The binder covered a surface of strands, loops and a short helical stretch on a SpoVT-AbrB domain-containing protein from Thermococcaceae, where exposed hydrophobic side chains lay among arginines and lysines. Every structure and binding effect described here was computed rather than measured.

Target sequence: MDVLAKFHTTVHRIGRIIIPAGTRKFYGIEQGDFVEIKIVKYEGEEPKEGTFTARVGEQGSVIIPKALRDVIGIKPGEVIEVLLLGHYKPRN

Starting minibinder, 71 residues: EKEKEEVIELIYDNMKYYVENIGGNKIFEDLIKNGSKEEVKNIMRKMSEEQLEELADFLDEAFEEYFKARQ

Backbone model:
Amino acid sequence: MDVLAKFHTTVHRIGRIIIPAGTRKFYGIEQGDFVEIKIVKYEGEEPKEGTFTARVGEQGSVIIPKALRDVIGIKPGEVIEVLLLGHYKPRN
Amino acid sequence: EKEKEEVIELIYDNMKYYVENIGGNKIFEDLIKNGSKEEVKNIMRKMSEEQLEELADFLDEAFEEYFKARQ
Repeated sequence: MDVLAKFHTTVHRIGRIIIPAGTRKFYGIEQGDFVEIKIVKYEGEEPKEGTFTARVGEQGSVIIPKALRDVIGIKPGEVIEVLLLGHYKPRN
Repeated sequence: EKEKEEVIELIYDNMKYYVENIGGNKIFEDLIKNGSKEEVKNIMRKMSEEQLEELADFLDEAFEEYFKARQ
């Protein structure tokens, strides 16, 4: 699967992150769409990473699952690397 | 406070989508069917951050399973 975009963003409370407006405009990503995202945290010797699918909310917001945040060690206030892997329009 | 409100808004929108398109949770169905957006959000405002995280994770897992099954 190809990486469509790479950006860096701050993690907010309860794992909320924002997909940049330029990226959303370029790919036609709107509220209600689904995205497949890979999170990467560079920490010491090896990067930690994981993927998830999420539904895009207002202003491009998505929530990183708690389980993934715990495995990677993501805390609010951190800046992480995000890889956009895919996006889908809702079928209904 | 503001950040929590933004999360609650996102979770509400996802819960509504779940009820309308996936279903299978009677509590969510009753809340969305019988409650106003503000009433449902008020319930979420009383929840702890841990409870909100569990709710968000449930919805994300439901979405992923729903779309995988349709692939």

Binder helices 1 and 4 lay across the target's Ile14, Ile63 and Phe34, and their acidic side chains paired with its Arg13, Arg16, Arg55 and Arg69. All mutations were in the binder. Each variant was built on and compared with the reference, meaning the best design so far, initially the starting sequence.

## Variant 1: position 7

Mutating valine 7 to tryptophan ranked the design far lower. The valine had rested against the target's Ile14 and Arg16, whereas the mutant could not be placed reliably. An indole was probably too large for that space.

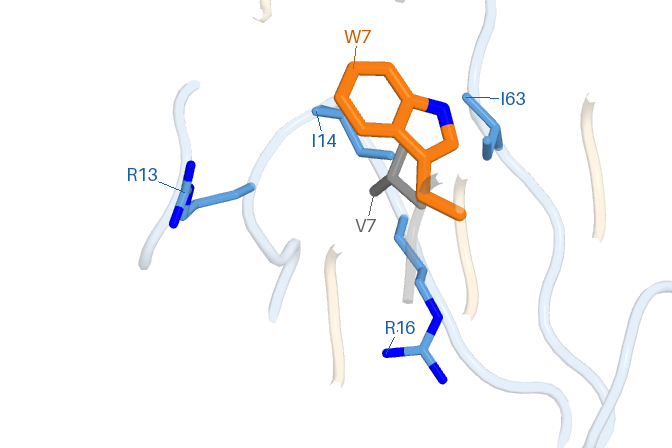
Valine 7 (gray) to tryptophan (orange), with target Arg13, Ile14, Arg16 and Ile63 in blue. Only one of the repeated predictions is pictured each time, with dashes for its possible hydrogen bonds; a bond that most other predictions lack is treated as absent in the text.

## Variant 2: position 3

Glutamate 3 to aspartate left computed binding about level, and the reference stood. Both side chains touched the target's His12 and Arg13. The shorter one exchanged a hydrogen bond to the Arg13 backbone for a salt bridge with target Arg16, perhaps an even trade.

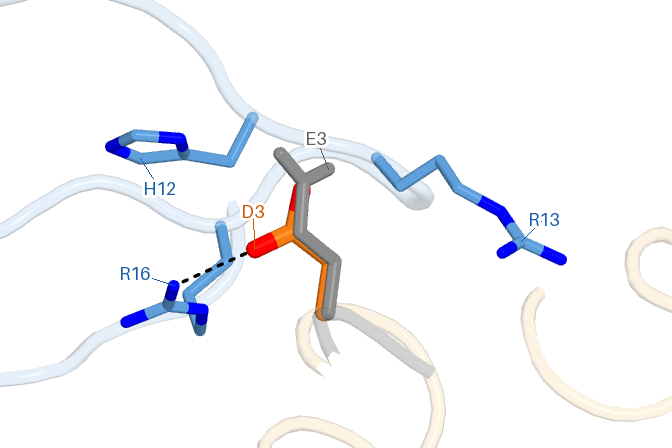
Glutamate 3 to aspartate, beside target His12, Arg13 and Arg16.

## Variant 3: position 11

Isoleucine 11 to phenylalanine was predicted to impair binding. This helix 1 residue had only grazed the target's Ile63, and the mutant gave no trustworthy binding geometry. The rigid ring may have crowded either the interface or the binder's own helices.

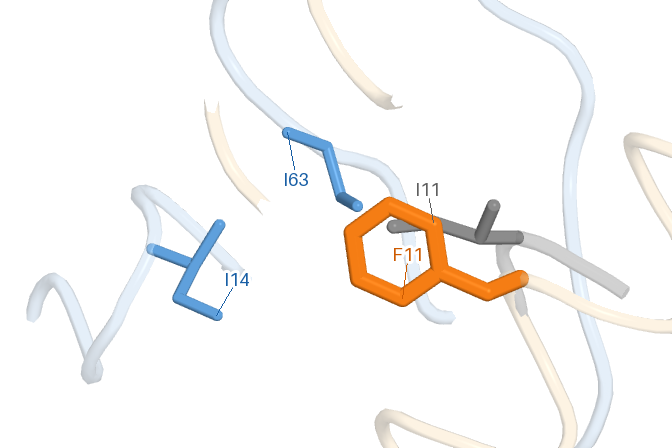
Isoleucine 11 to phenylalanine, near target Ile14 and Ile63.

## Variant 4: position 14

The asparagine 14 to tyrosine variant scored below the reference. Asparagine had hydrogen-bonded to the target's Arg55; tyrosine leaned on that residue and bonded to its backbone instead. Neighbouring binder Asp13 lost its backbone hydrogen bond with Arg55, suggesting that the ring disturbed the polar network around the arginine.

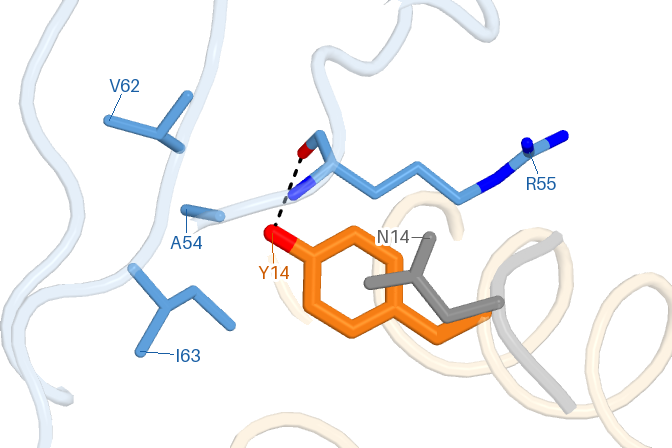
Asparagine 14 to tyrosine, with target Ala54, Arg55, Val62 and Ile63.

## Variant 5: position 57

Computed binding went down with aspartate 57 to leucine. From helix 4, the aspartate had met the target's Pro65 and Lys66 and hydrogen-bonded to the Lys66 backbone. The mutant's placement was uncertain, but leucine's inability to accept that bond was a plausible cause.

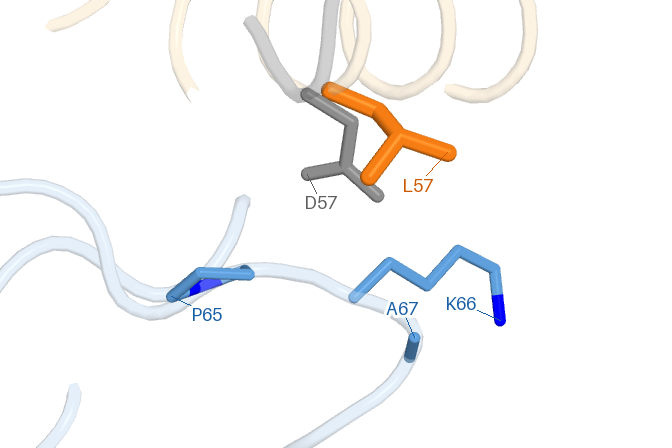
Aspartate 57 to leucine, beside target Pro65, Lys66 and Ala67.

## Variant 6: position 56

Alanine 56 to asparagine ranked higher and became the reference. Both residues lay against the target's Ile63, so the contact changes were elsewhere. Binder Ile11 now engaged Ile63, binder Glu49 settled against target Arg13, and binder Asp57 added a hydrogen bond to the backbone of target Ala67, while binder Leu52 left target Ile14. The larger side chain may have seated the helices a little differently.

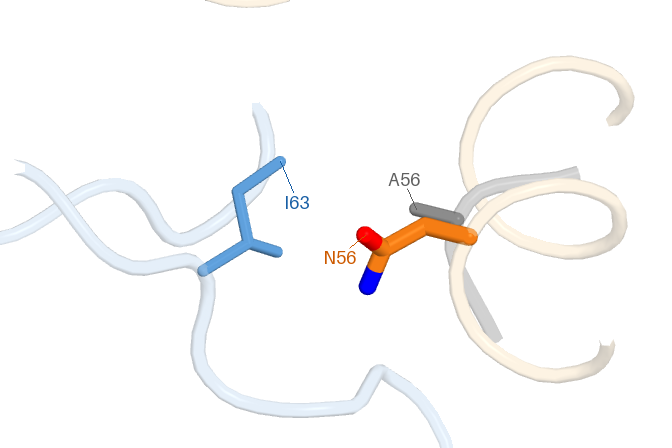
Alanine 56 to asparagine, next to target Ile63.

## Variant 7: position 53

Glutamate 53 to leucine scored far below the new reference. The glutamate had touched the target's Ile14 and Lys66 and formed a salt bridge with its Arg69. Leucine kept only the Lys66 contact, and binder Glu6 and Val7 stopped packing against target Arg16. Losing the charge pair probably accounted for much of the drop.

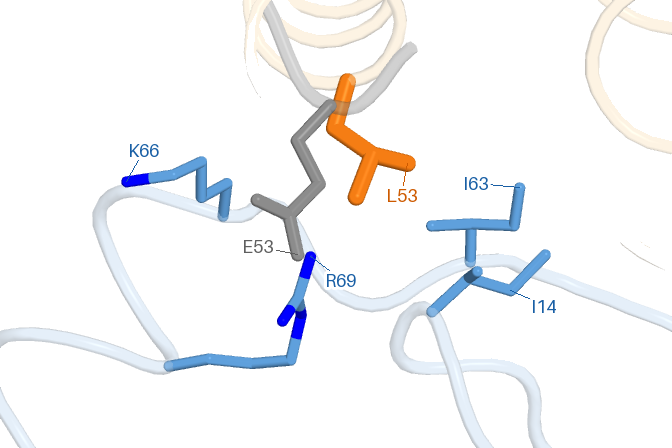
Glutamate 53 to leucine, among target Ile14, Ile63, Lys66 and Arg69.

## Variant 8: position 57

Changing aspartate 57 to glutamine made the design less likely to bind, by the model. Aspartate had hydrogen-bonded to the backbone of the target's Lys66 and Ala67, which glutamine merely brushed. Together with the leucine result, this suggested that polarity alone was insufficient: a short carboxylate is well suited to the exposed amides at the start of a helix.

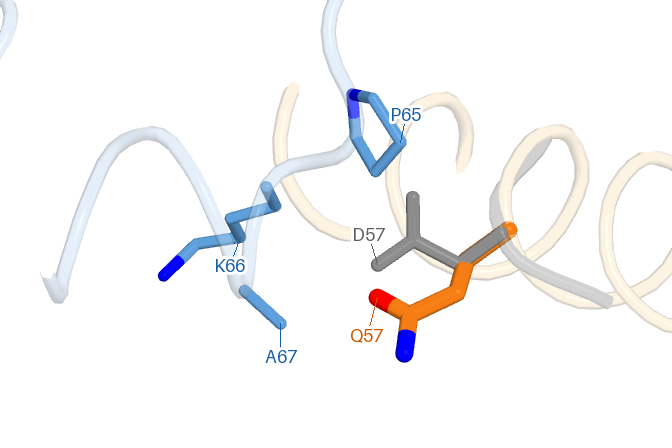
Aspartate 57 to glutamine, with target Pro65, Lys66 and Ala67.

## Variant 9: position 67

Phenylalanine 67 to isoleucine was predicted to improve binding and was carried forward. Near the end of helix 4, the ring had contacted the target's Phe34 and Arg91, while isoleucine retained just Phe34. A smaller hydrophobic group may have fitted more comfortably, though the contacts alone did not explain the gain.

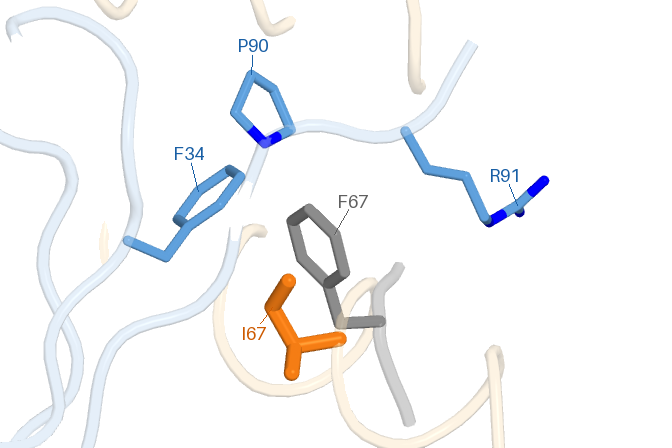
Phenylalanine 67 to isoleucine, near target Phe34, Pro90 and Arg91.

## Variant 10: positions 10 and 64

Leucine 10 to methionine, combined with glutamate 64 to histidine, ranked about even with the reference, and the pair was not kept. Methionine preserved leucine's contacts with the target's Val62 and Ile63 and also reached its Arg16, Gly57 and Ser61. Histidine added a hydrogen bond to target Thr53, which glutamate had simply touched. Binder Glu6, Val7 and Ile11 each lost some packing, possibly offsetting these additions.

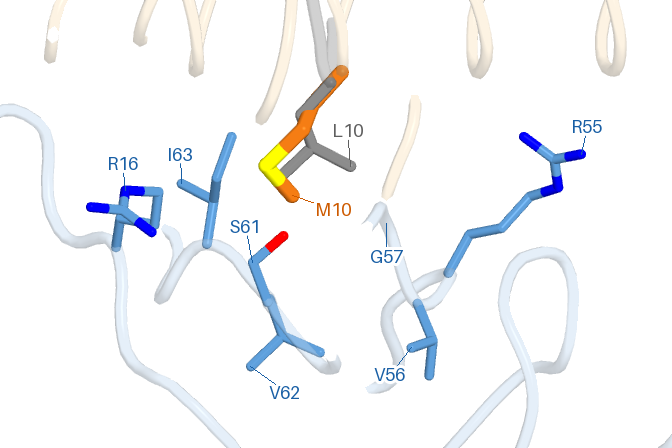
Leucine 10 to methionine, with target residues including Arg16, Gly57, Ser61, Val62 and Ile63.

## Variant 11: position 6

With glutamate 6 to isoleucine, computed binding went up, giving a new reference. Isoleucine stayed against the target's Arg16 but could not keep the salt bridge. Binder Glu3 paired with that arginine instead, giving up its hydrogen bond to the backbone of target Arg13. Arg16 thus had both a nonpolar neighbour and a charge partner, which may explain the improvement.

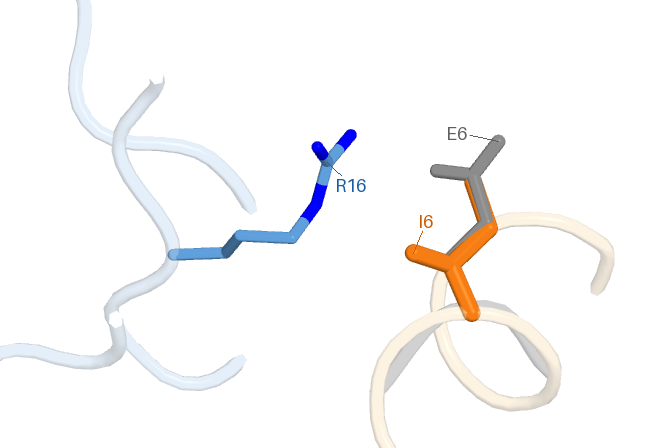
Glutamate 6 to isoleucine, beside target Arg16.

## Variant 12: positions 1 and 64

Glutamate 1 to aspartate, combined with glutamate 64 to histidine, scored above the reference, and both were kept. At the binder's N-terminus, aspartate formed a salt bridge with the target's Arg13, which glutamate had hardly reached. Histidine again added a hydrogen bond to target Thr53, and binder Asp60 came up against target Pro65. Neither mutation was tested alone, so the gain belonged to the pair.

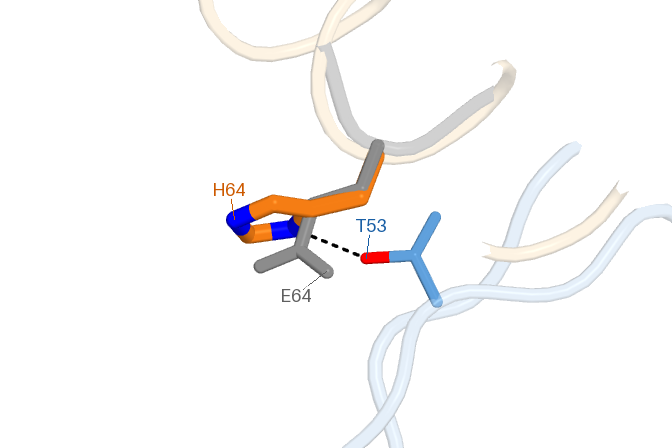
Glutamate 64 to histidine, next to target Thr53.

## Variant 13: position 10

On its own, leucine 10 to methionine made little difference to predicted binding, so leucine stayed. Methionine held on to the target's Ser61 and Ile63, gained its Arg16 and Val62, and lost its Gly57, while binder Ile11 again slipped off Ile63. Either hydrophobic side chain seemed able to fill this site.

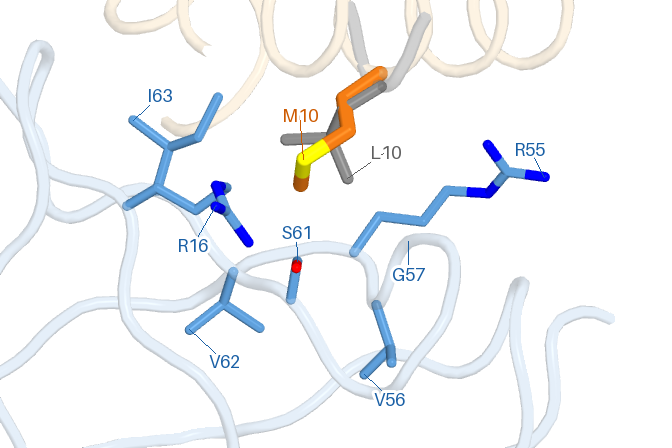
Leucine 10 to methionine, shown with target Arg16, Gly57, Ser61, Val62, Ile63 and nearby residues.

## Variant 14: positions 49 and 71

Glutamate 49 to tryptophan plus glutamine 71 to tryptophan sent computed binding sharply down. Binder Trp49 still lay on the target's Arg13 and Ile14 but lacked glutamate's salt bridge to Arg13. At the C-terminus, a glancing contact with target Tyr88 became equally faint ones with target Lys89 and Arg91. The missing charge pair may have mattered, but either bulky ring could also have contributed.

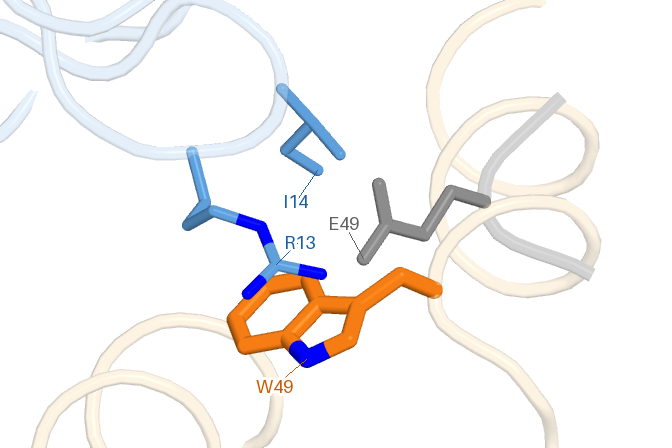
Glutamate 49 to tryptophan, beside target Arg13 and Ile14.

## Variant 15: position 63

Phenylalanine 63 to leucine ranked much lower than the reference. The ring had spanned the target's Phe34 and Arg55, whereas leucine reached only Arg55, and binder Asp13 lost its salt bridge to that arginine. A broad aromatic face probably served both to cover Phe34 and to hold the arginine in position.

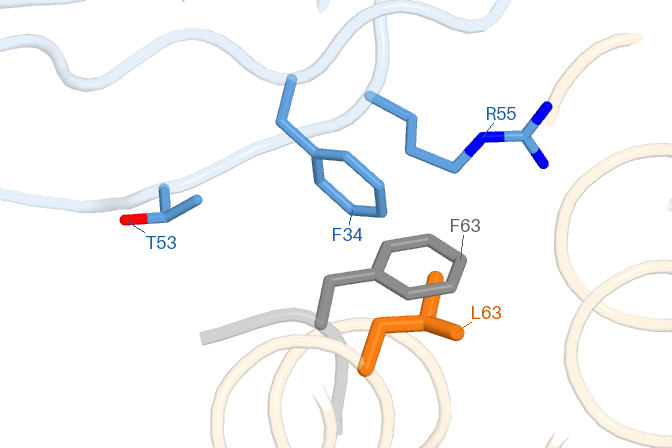
Phenylalanine 63 to leucine, with target Phe34, Thr53 and Arg55.

## Variant 16: positions 17 and 64

Tyrosine 17 to aspartate together with histidine 64 to leucine was predicted to impair binding severely. The tyrosine had nestled against the target's Phe34, Arg55 and Pro90 and hydrogen-bonded to the Pro90 backbone; aspartate offered only a salt bridge to Arg55. Leucine lost histidine's hold on target Thr53 and found no lasting partner. The new charge pair apparently could not cover these losses, whose separate costs remained unknown.

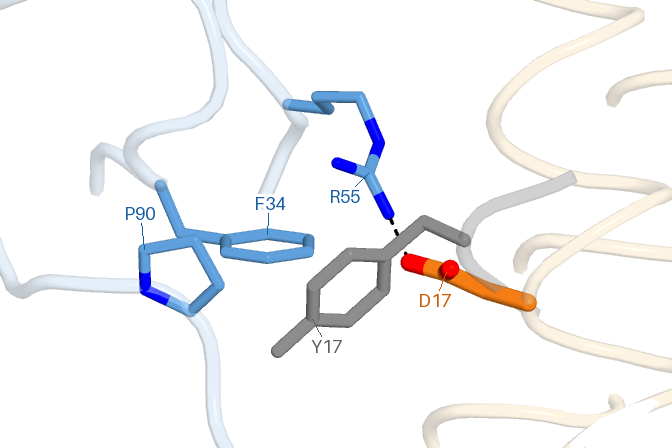
Tyrosine 17 to aspartate, near target Phe34, Arg55 and Pro90.

## Variant 17: position 60

Aspartate 60 to glutamine scored on a par with the reference and was not adopted. Aspartate had rested on the target's Pro65, while glutamine touched its Ala54 and hydrogen-bonded to the backbone of its Thr53 and Ile63. Binder Val7 and Asn56 lost their packing against Ile63, as did binder His64 against Thr53, which perhaps cancelled any benefit.

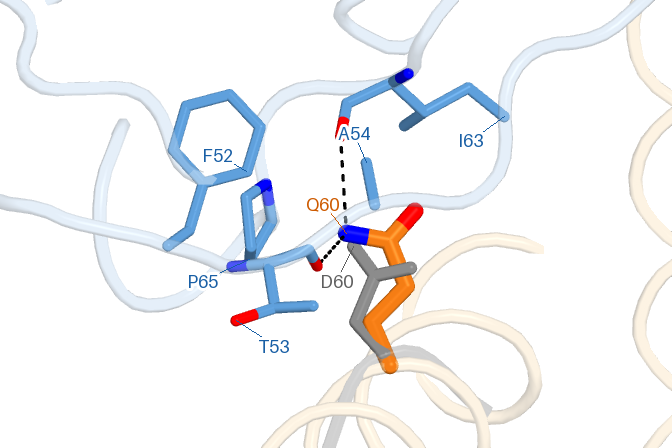
Aspartate 60 to glutamine, among target Phe52, Thr53, Ala54, Ile63 and Pro65.

## The final design and the target's preferences

Variant 12 was the best overall and ranked far higher than the start, with a confidently predicted interface. It carried glutamate 1 to aspartate, glutamate 6 to isoleucine, alanine 56 to asparagine, glutamate 64 to histidine and phenylalanine 67 to isoleucine.

Final sequence: DKEKEIVIELIYDNMKYYVENIGGNKIFEDLIKNGSKEEVKNIMRKMSEEQLEELNDFLDEAFHEYIKARQ

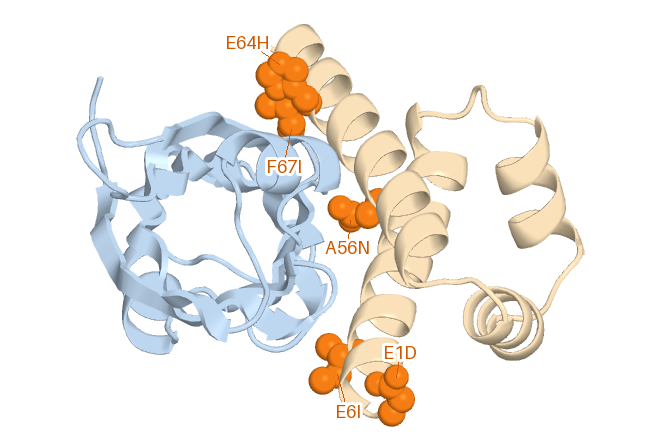
The final complex, with the target pale blue, the binder pale orange and side chains that differ from the start as orange spheres.

The predictions favored hydrophobic side chains sized to each site. Over the target's Ile14 and Ile63, that meant binder Val7, Ile11 and either leucine or methionine at position 10, with the polar Asn56 alongside. Binder Ile6 suited target Arg16 when an acid at position 3 supplied the charge partner. Around the target's Phe34 and Arg55, the preferred design kept the aromatic Phe63 and Tyr17, a smaller Ile67, and the polar Asp13 and Asn14.

The predictions also favored acids with specific partners: binder Glu53 for target Arg69, and the short binder Asp57 for the backbone of target Lys66 and Ala67. Binder Asp1 and Glu49 at target Arg13, and binder His64 at target Thr53, were supported only by paired mutations, as was Tyr17. The changes to avoid, by the model, were large rings at binder positions 7, 11 and 14, loss of the carboxylate at 53 or 57, and loss of the ring at 63.